Matching a Minibinder to the Surface of a Carrier Domain

A binder that covers nonpolar side chains on its target can gain stability by shielding them from water, but any charged or polar group it covers along the way needs a partner or continued access to solvent. The site considered here, on a carrier domain-containing protein from Nostocales, poses both problems: its helices display leucine, valine and alanine close to lysine, arginine and asparagine.

Target sequence: MSKIAFFTTYIQDEISKAIGINASELDVEMSLNYLGLDSLIAVKLRNKFRKDLELDIPAVKFLEDTNVANLAILVNDLSENADSKIKNDDEWLEGEL

Starting minibinder, 93 residues long: SPPKADYEKIEDLEELLRFFKILANYLKEEAKEVLKKGSPKGKKLAKKVLPEIKEIRETFKQIVETEKNKEEKLKAIKLLIAHMEKRIKELRN

Co-folded model of the target and the binder:
């Protein structure tokens, strides 16, 4: 399973639980604003992602015009950047190679 | 009258925590009053809001205990305050 596929499934499950619907009812491209996410749910999701994934996603990211698929991409990018920062102590980016 | 502050401009954590607690107490008392004397629609909302305040306080505690970045802590607490202000407006409507 790819990292993006894993994150997509995780985010779909957690958002579905938070708003009280089955994961099968949550289209990953559907706008989260349409689904009724509010500020309380956003902060709860931020706390959950920090606990489960050890990633600090600002709560406002869940309130922007976004969806599960886009969040999965964001989370994957953040996960990869967290891993790569251990290797980059200076201003050189490893990807130059 | 609901407590008022330009909480978005508050950058001092202790001041923001104090406003959070004042607002949460006000919301609790407003919900209890609406539950006793409100319309049927207001009473239905108040029954939802009272347990929601417990969730808000628990979520607040998690932010204070676990978030190390002061700016992100302030932003998260301000989102909880915004939610409580929305509920106050709904209860008074």
């Amino acid at each position: 399973m790819s990292k993006i596929a894993f994150f997509t499934t995780y985010i779909q499950d957690e958002i579905s639980k938070a708003i009280g619907i089955n994961a099968s009812e949550l289209d990953v491209e559907m706008s989260l604003n349409y689904l009724g996410l509010d500020s309380l749910i956003a902060v709860k999701l931020r706390n959950k992602f920090r606990k489960d994934l050890e990633l600090d996603i600002p709560a406002v990211k869940f309130l922007e015009d976004t969806n599960v698929a886009n969040l999965a991409i964001l989370v994957n990018d953040l996960s990869e950047n967290a891993d790569s920062k251990i290797k980059n102590d200076d201003e050189w980016l490893e990807g130059e190679l | 009258s609901p407590p008022k502050a330009d909480y978005e401009k508050i950058e001092d954590l202790e001041e923001l925590l104090r406003f959070f607690k004042i607002l949460a107490n006000y919301l609790k008392e407003e919900a209890k009053e609406v539950l006793k004397k409100g319309s049927p629609k207001g009473k239905k909302l108040a029954k939802k809001v009272l347990p929601e305040i417990k969730e808000i306080r628990e979520t607040f505690k998690q932010i204070v205990e676990t978030e190390k970045n002061k700016e992100e802590k302030l932003k998260a607490i301000k989102l909880l305050i915004a939610h409580m202000e929305k509920r106050i407006k709904e209860l008074r409507n």

All structures here are models, and every statement about binding is a prediction drawn from them, not a measurement.

The binder meets the target with its second and third helices and the loop between them. Each variant makes one edit to the current lead, meaning the best design so far, and is compared with it.

1. Editing glutamate 55 to serine leaves predicted affinity about the same. In the binder's second helix, Glu55 forms a salt bridge with target Lys44. Serine hydrogen-bonds to that lysine instead, and binder Thr59 also comes to rest against it. These contacts may make up for the lost charge pair. The starting design remains the current lead.

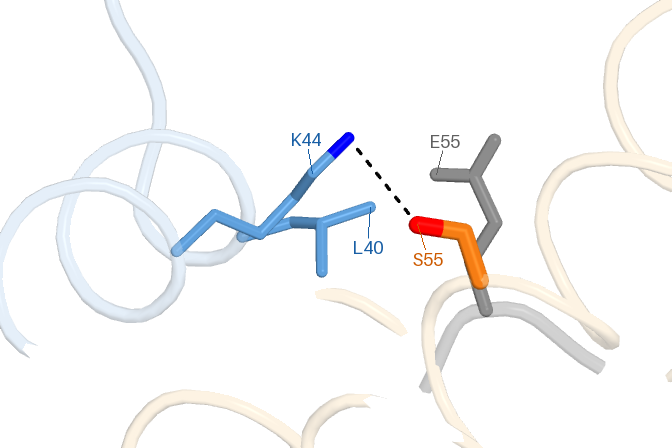
Glutamate 55 to serine, with the old side chain in gray, the new one in orange, and target Leu40 and Lys44 in blue. These views use one predicted model apiece and draw its polar contacts as dashes; a bond that most other predictions lack is treated as absent in the text.

2. The variant that changes glutamate 67 to tryptophan is expected to be a weaker binder. From the connecting loop, Glu67 pairs with the positive charge of target Arg46, whereas the tryptophan variant cannot be placed reliably on the target. The bulky ring, the missing charge or both could be responsible. Glutamate stays.

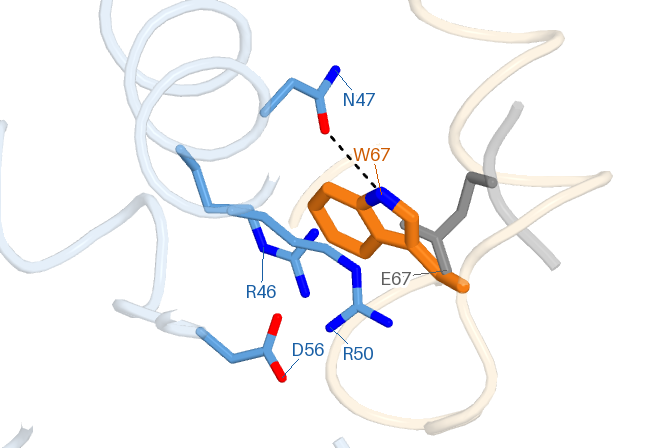
Glutamate 67 to tryptophan, beside target Arg46, Asn47, Arg50 and Asp56.

3. Changing lysine 68 to leucine has an essentially neutral predicted effect. This loop lysine only grazes target Arg50, while leucine lies against both Arg46 and Arg50. In exchange, binder Thr66 loses its backbone hydrogen bond with Arg50, and binder Glu67 its salt bridge with Arg46. Gains and losses appear to cancel, which suggests that this salt bridge can be traded for other contacts. The edit is not kept.

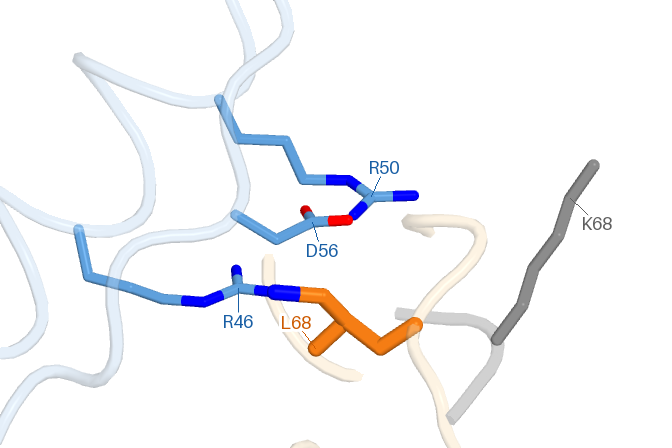
Lysine 68 to leucine, with target Arg46, Arg50 and Asp56.

4. With the edit of leucine 79 to glutamine, predicted affinity falls. Leu79 projects from the third helix into a largely nonpolar patch formed by target Ser39, Val43, Ala59 and Leu63. With glutamine, the model finds no dependable binding arrangement. A likely reason is that the amide would give up water with few hydrogen-bond partners to replace it. The current lead is unchanged.

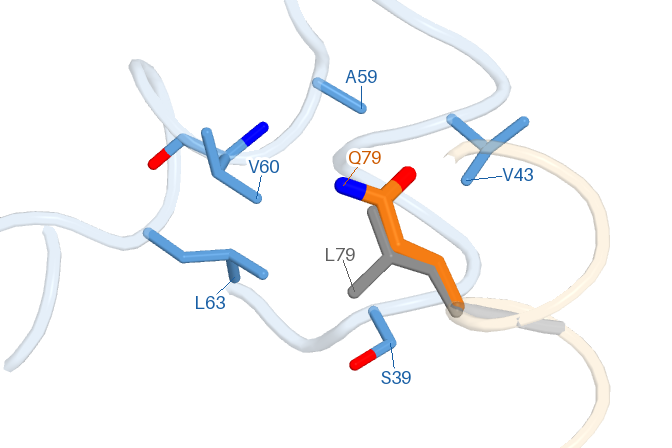
Leucine 79 to glutamine, overlaid on the earlier design's pose, with target Ser39, Val43, Ala59, Val60 and Leu63.

5. Editing leucine 79 to isoleucine is expected to reduce affinity. Leucine's fit against the same patch gives way to an uncertain pose, although the two residues have identical formulas. Isoleucine branches closer to the backbone, so the inference is that shape matters here as well as hydrophobicity. Leucine is retained.

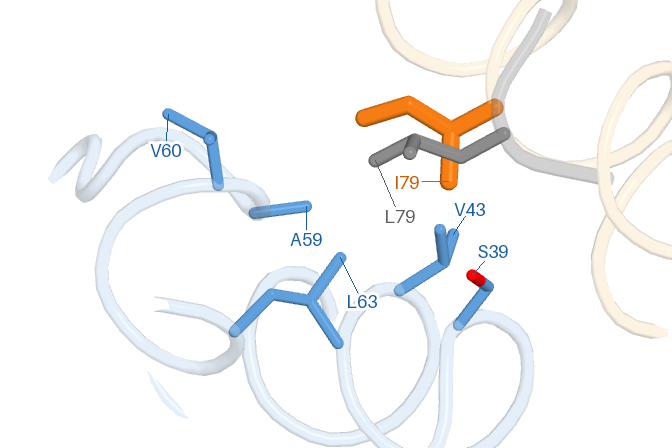
Leucine 79 to isoleucine, facing target Ser39, Val43, Ala59, Val60 and Leu63.

6. For glutamate 72 to tryptophan, the predicted effect is positive. Glu72, in the third helix, makes only glancing contact with Pro58 in a target loop, but tryptophan settles against it. Aromatic faces pair well with proline rings, which plausibly accounts for the gain. Binder Thr59 also adds contact with target Lys44 and a backbone hydrogen bond with target Asn47. This variant becomes the current lead.

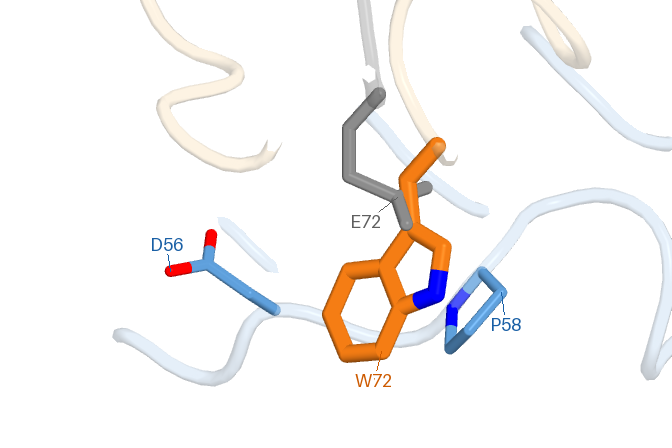
Glutamate 72 to tryptophan, next to target Asp56 and Pro58.

7. Changing leucine 80 to phenylalanine makes predicted affinity fall sharply. Leu80, in the third helix, sits against target Leu40 and Val43, and the phenylalanine variant has no well-defined position on the target. The larger, rigid ring probably cannot fit the space that leucine fills. The edit is dropped.

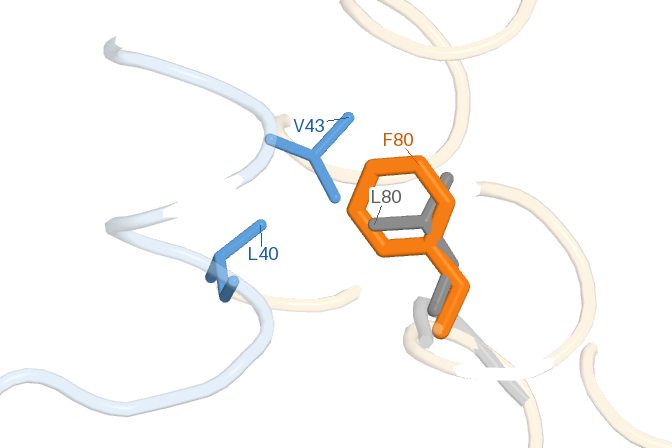
Leucine 80 to phenylalanine, superimposed on the earlier design's pose, with target Leu40 and Val43.

8. The edit of alanine 76 to tyrosine is expected to make little difference to affinity. Ala76, in the third helix, just brushes target Val43. Tyrosine reaches target Arg46 and Ala59 and hydrogen-bonds to the backbone of the latter. However, the binder shifts, and its Thr59 loses the backbone hydrogen bond with target Asn47. Making room for the ring may cost as much as the new contacts provide, and alanine stays.

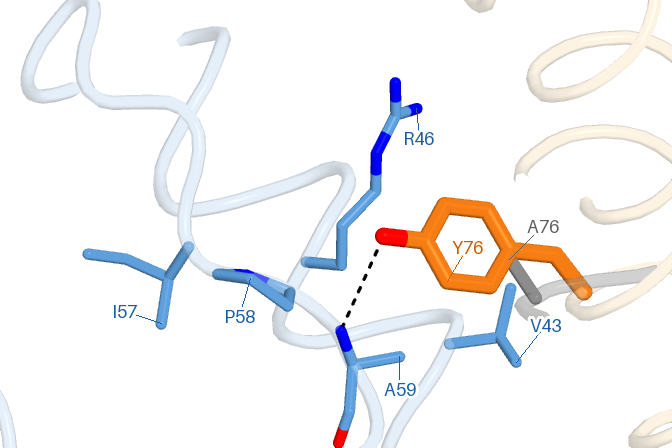
Alanine 76 to tyrosine, among target Val43, Arg46, Ile57, Pro58 and Ala59.

9. After the change of glutamine 62 to aspartate, the design is expected to be a much weaker binder. Gln62 leans from the second helix onto target Asn47, while the aspartate variant yields no trustworthy pose. Aspartate is shorter, negatively charged and less favorable in a helix, and any of these could contribute. The current lead keeps glutamine.

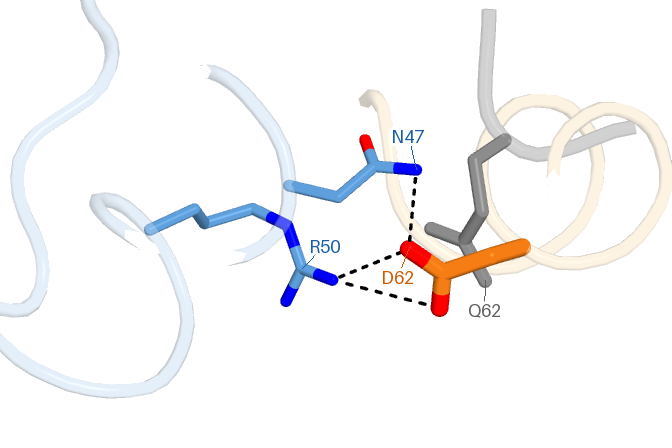
Glutamine 62 to aspartate, with target Asn47 and Arg50.

10. On editing isoleucine 63 to valine, predicted affinity rises. In the current lead, Ile63 of the second helix presses against target Val43 and Arg46. Valine, one carbon smaller, only skims those residues and Asn47. The contacts alone do not explain the gain, though a smaller side chain may let the surrounding interface seat more comfortably. Val63 joins Trp72 in the current lead.

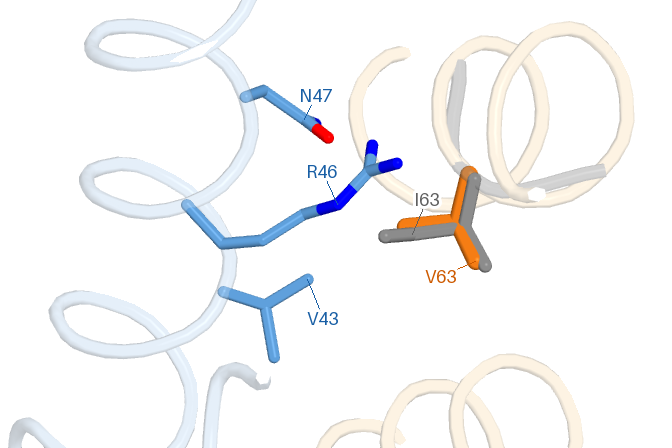
Isoleucine 63 to valine, near target Val43, Arg46 and Asn47.

11. Glutamine 62 to aspartate, now made alongside Val63, has a strongly negative predicted effect. Aspartate preserves glutamine's contact with target Asn47 and even adds a hydrogen bond to it, so the contacts do not account for the loss. A large penalty in both backgrounds points to aspartate itself, perhaps its charge or its poor helix propensity. The edit is again set aside.

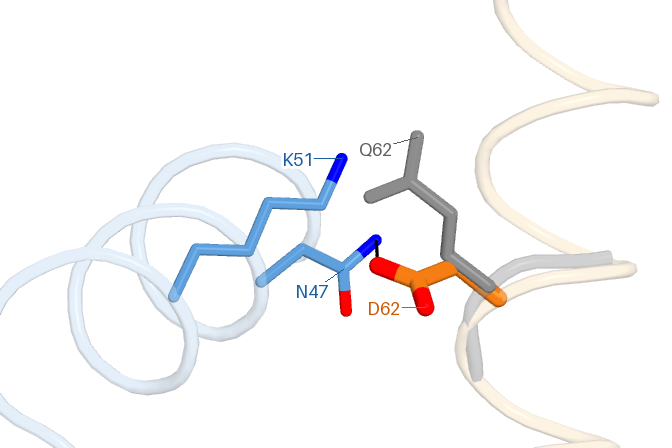
Glutamine 62 to aspartate, with target Asn47 and Lys51.

12. Changing glutamate 55 to glutamine is expected to reduce affinity greatly. Glu55 lies along target Lys44 and forms a salt bridge with it. Glutamine offers only a hydrogen bond, and binder Thr66 loses contact with target Arg50. Charge cannot be the whole explanation, since uncharged serine is tolerated in variant 1. Either the salt bridge may matter more in this background, or glutamine may fit less well than serine. Glu55 is kept.

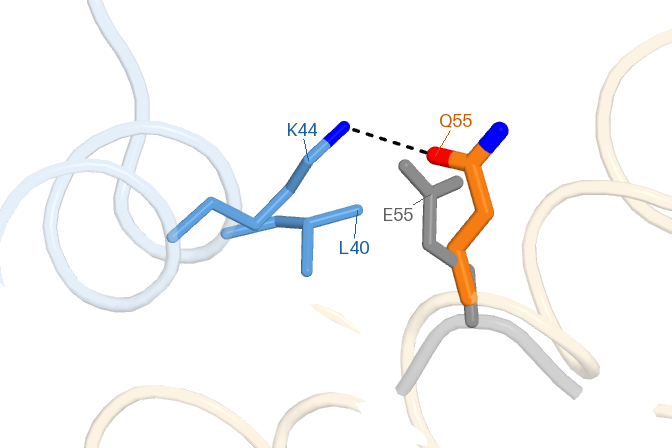
Glutamate 55 to glutamine, beside target Leu40 and Lys44.

13. With glutamate 52 changed to glutamine, predicted affinity holds roughly steady. At this second-helix position, both side chains rest on target Leu40. That contact presumably relies on the carbon chain they share and has little need of a charge. The current lead stands.

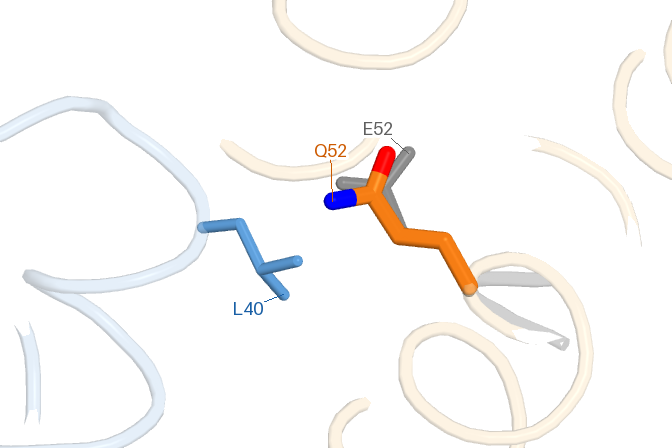
Glutamate 52 to glutamine, with target Leu40.

14. The variant that takes histidine 83 to arginine is expected to be a far weaker binder. His83, in the third helix, covers target Leu40, but with arginine the modeled complex is too uncertain to read contacts from. A compact ring may suit this leucine better than a long, positively charged chain, particularly with target Lys44 in the vicinity. Histidine remains.

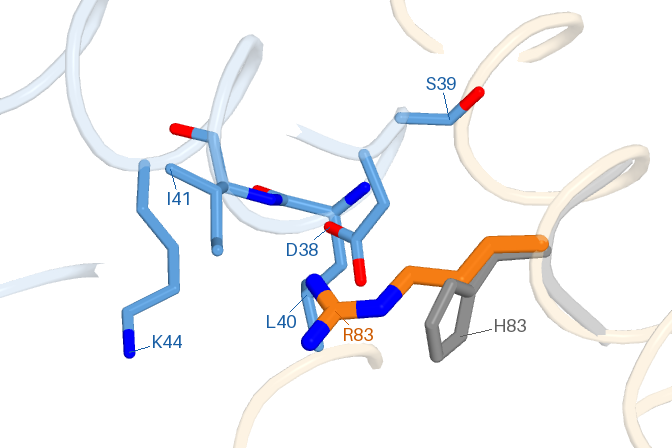
Histidine 83 to arginine, overlaid on the earlier design's pose, with target Asp38, Ser39, Leu40, Ile41 and Lys44.

15. Editing lysine 75 to threonine is expected to enhance affinity. Lys75, in the third helix, has no consistent partner on the target, while threonine lightly touches target Val60. Meanwhile, binder Gln62 loses its contact with target Asn47. These small changes offer no clear explanation, although removing a flexible, charged group from the edge of a nonpolar patch may help. Thr75 is carried into the current lead.

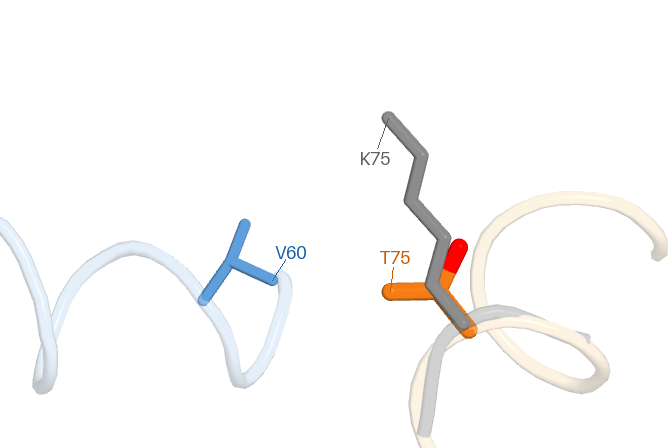
Lysine 75 to threonine, near target Val60.

16. For leucine 79 to serine, predicted affinity falls steeply. In the current lead, Leu79 contacts target Val60 as well as Ser39, Val43, Ala59 and Leu63. With serine, no convincing bound arrangement emerges. A small, polar side chain probably leaves the patch unfilled, in keeping with the need for both shape and hydrophobicity inferred from variants 4 and 5. The edit is not kept.

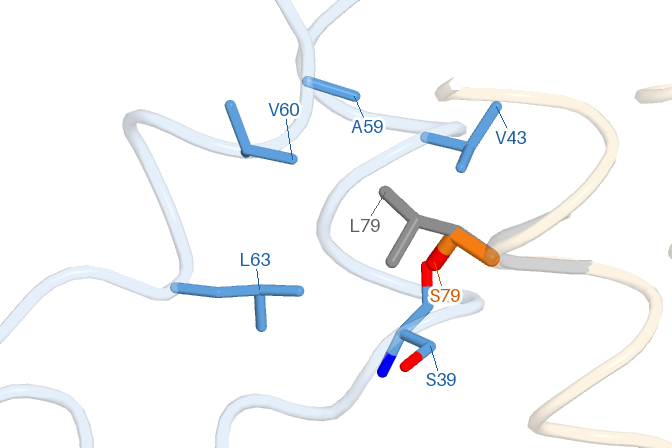
Leucine 79 to serine, superimposed on the earlier design's pose, with target Ser39, Val43, Ala59, Val60 and Leu63.

The best design overall is variant 15, which combines glutamate 72 to tryptophan, isoleucine 63 to valine and lysine 75 to threonine. It is expected to be a much stronger binder than the starting design, and its interface is modeled with confidence.

Final sequence: SPPKADYEKIEDLEELLRFFKILANYLKEEAKEVLKKGSPKGKKLAKKVLPEIKEIRETFKQVVETEKNKEWKLTAIKLLIAHMEKRIKELRN

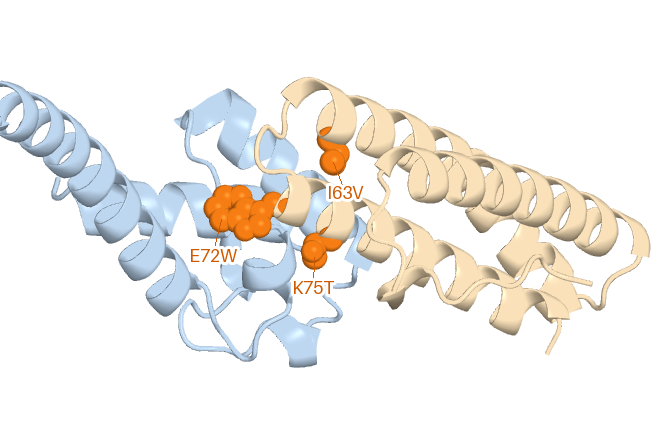
The whole final complex, with the target in pale blue, the binder in pale orange, and the side chains that differ from the start as orange spheres.

Against this target, the predictions favor a closely fitted nonpolar center. Binder Leu79 fills the patch made by target Ser39, Val43, Ala59, Val60 and Leu63, while binder Leu80 and His83 close over target Leu40, with Leu80 also reaching Val43. Binder Ile56 and Thr59 support this center, though no variant tests them. Around it, the predictions favor tryptophan at binder position 72, against target Pro58 and Asp56, and the modest sizes of valine at 63 and threonine at 75. Alanine suffices at 76, and either glutamate or glutamine serves at 52.

At the polar rim, the favored design pairs binder Glu55 with target Lys44 and binder Glu67 with target Arg46, which also hydrogen-bonds to binder Thr66. In the starting background, each salt bridge can be exchanged for other contacts without predicted loss. The binder residues that the predictions advise against are glutamine at 55, aspartate at 62, tryptophan at 67, phenylalanine at 80, arginine at 83, and a polar or differently branched replacement for leucine at 79.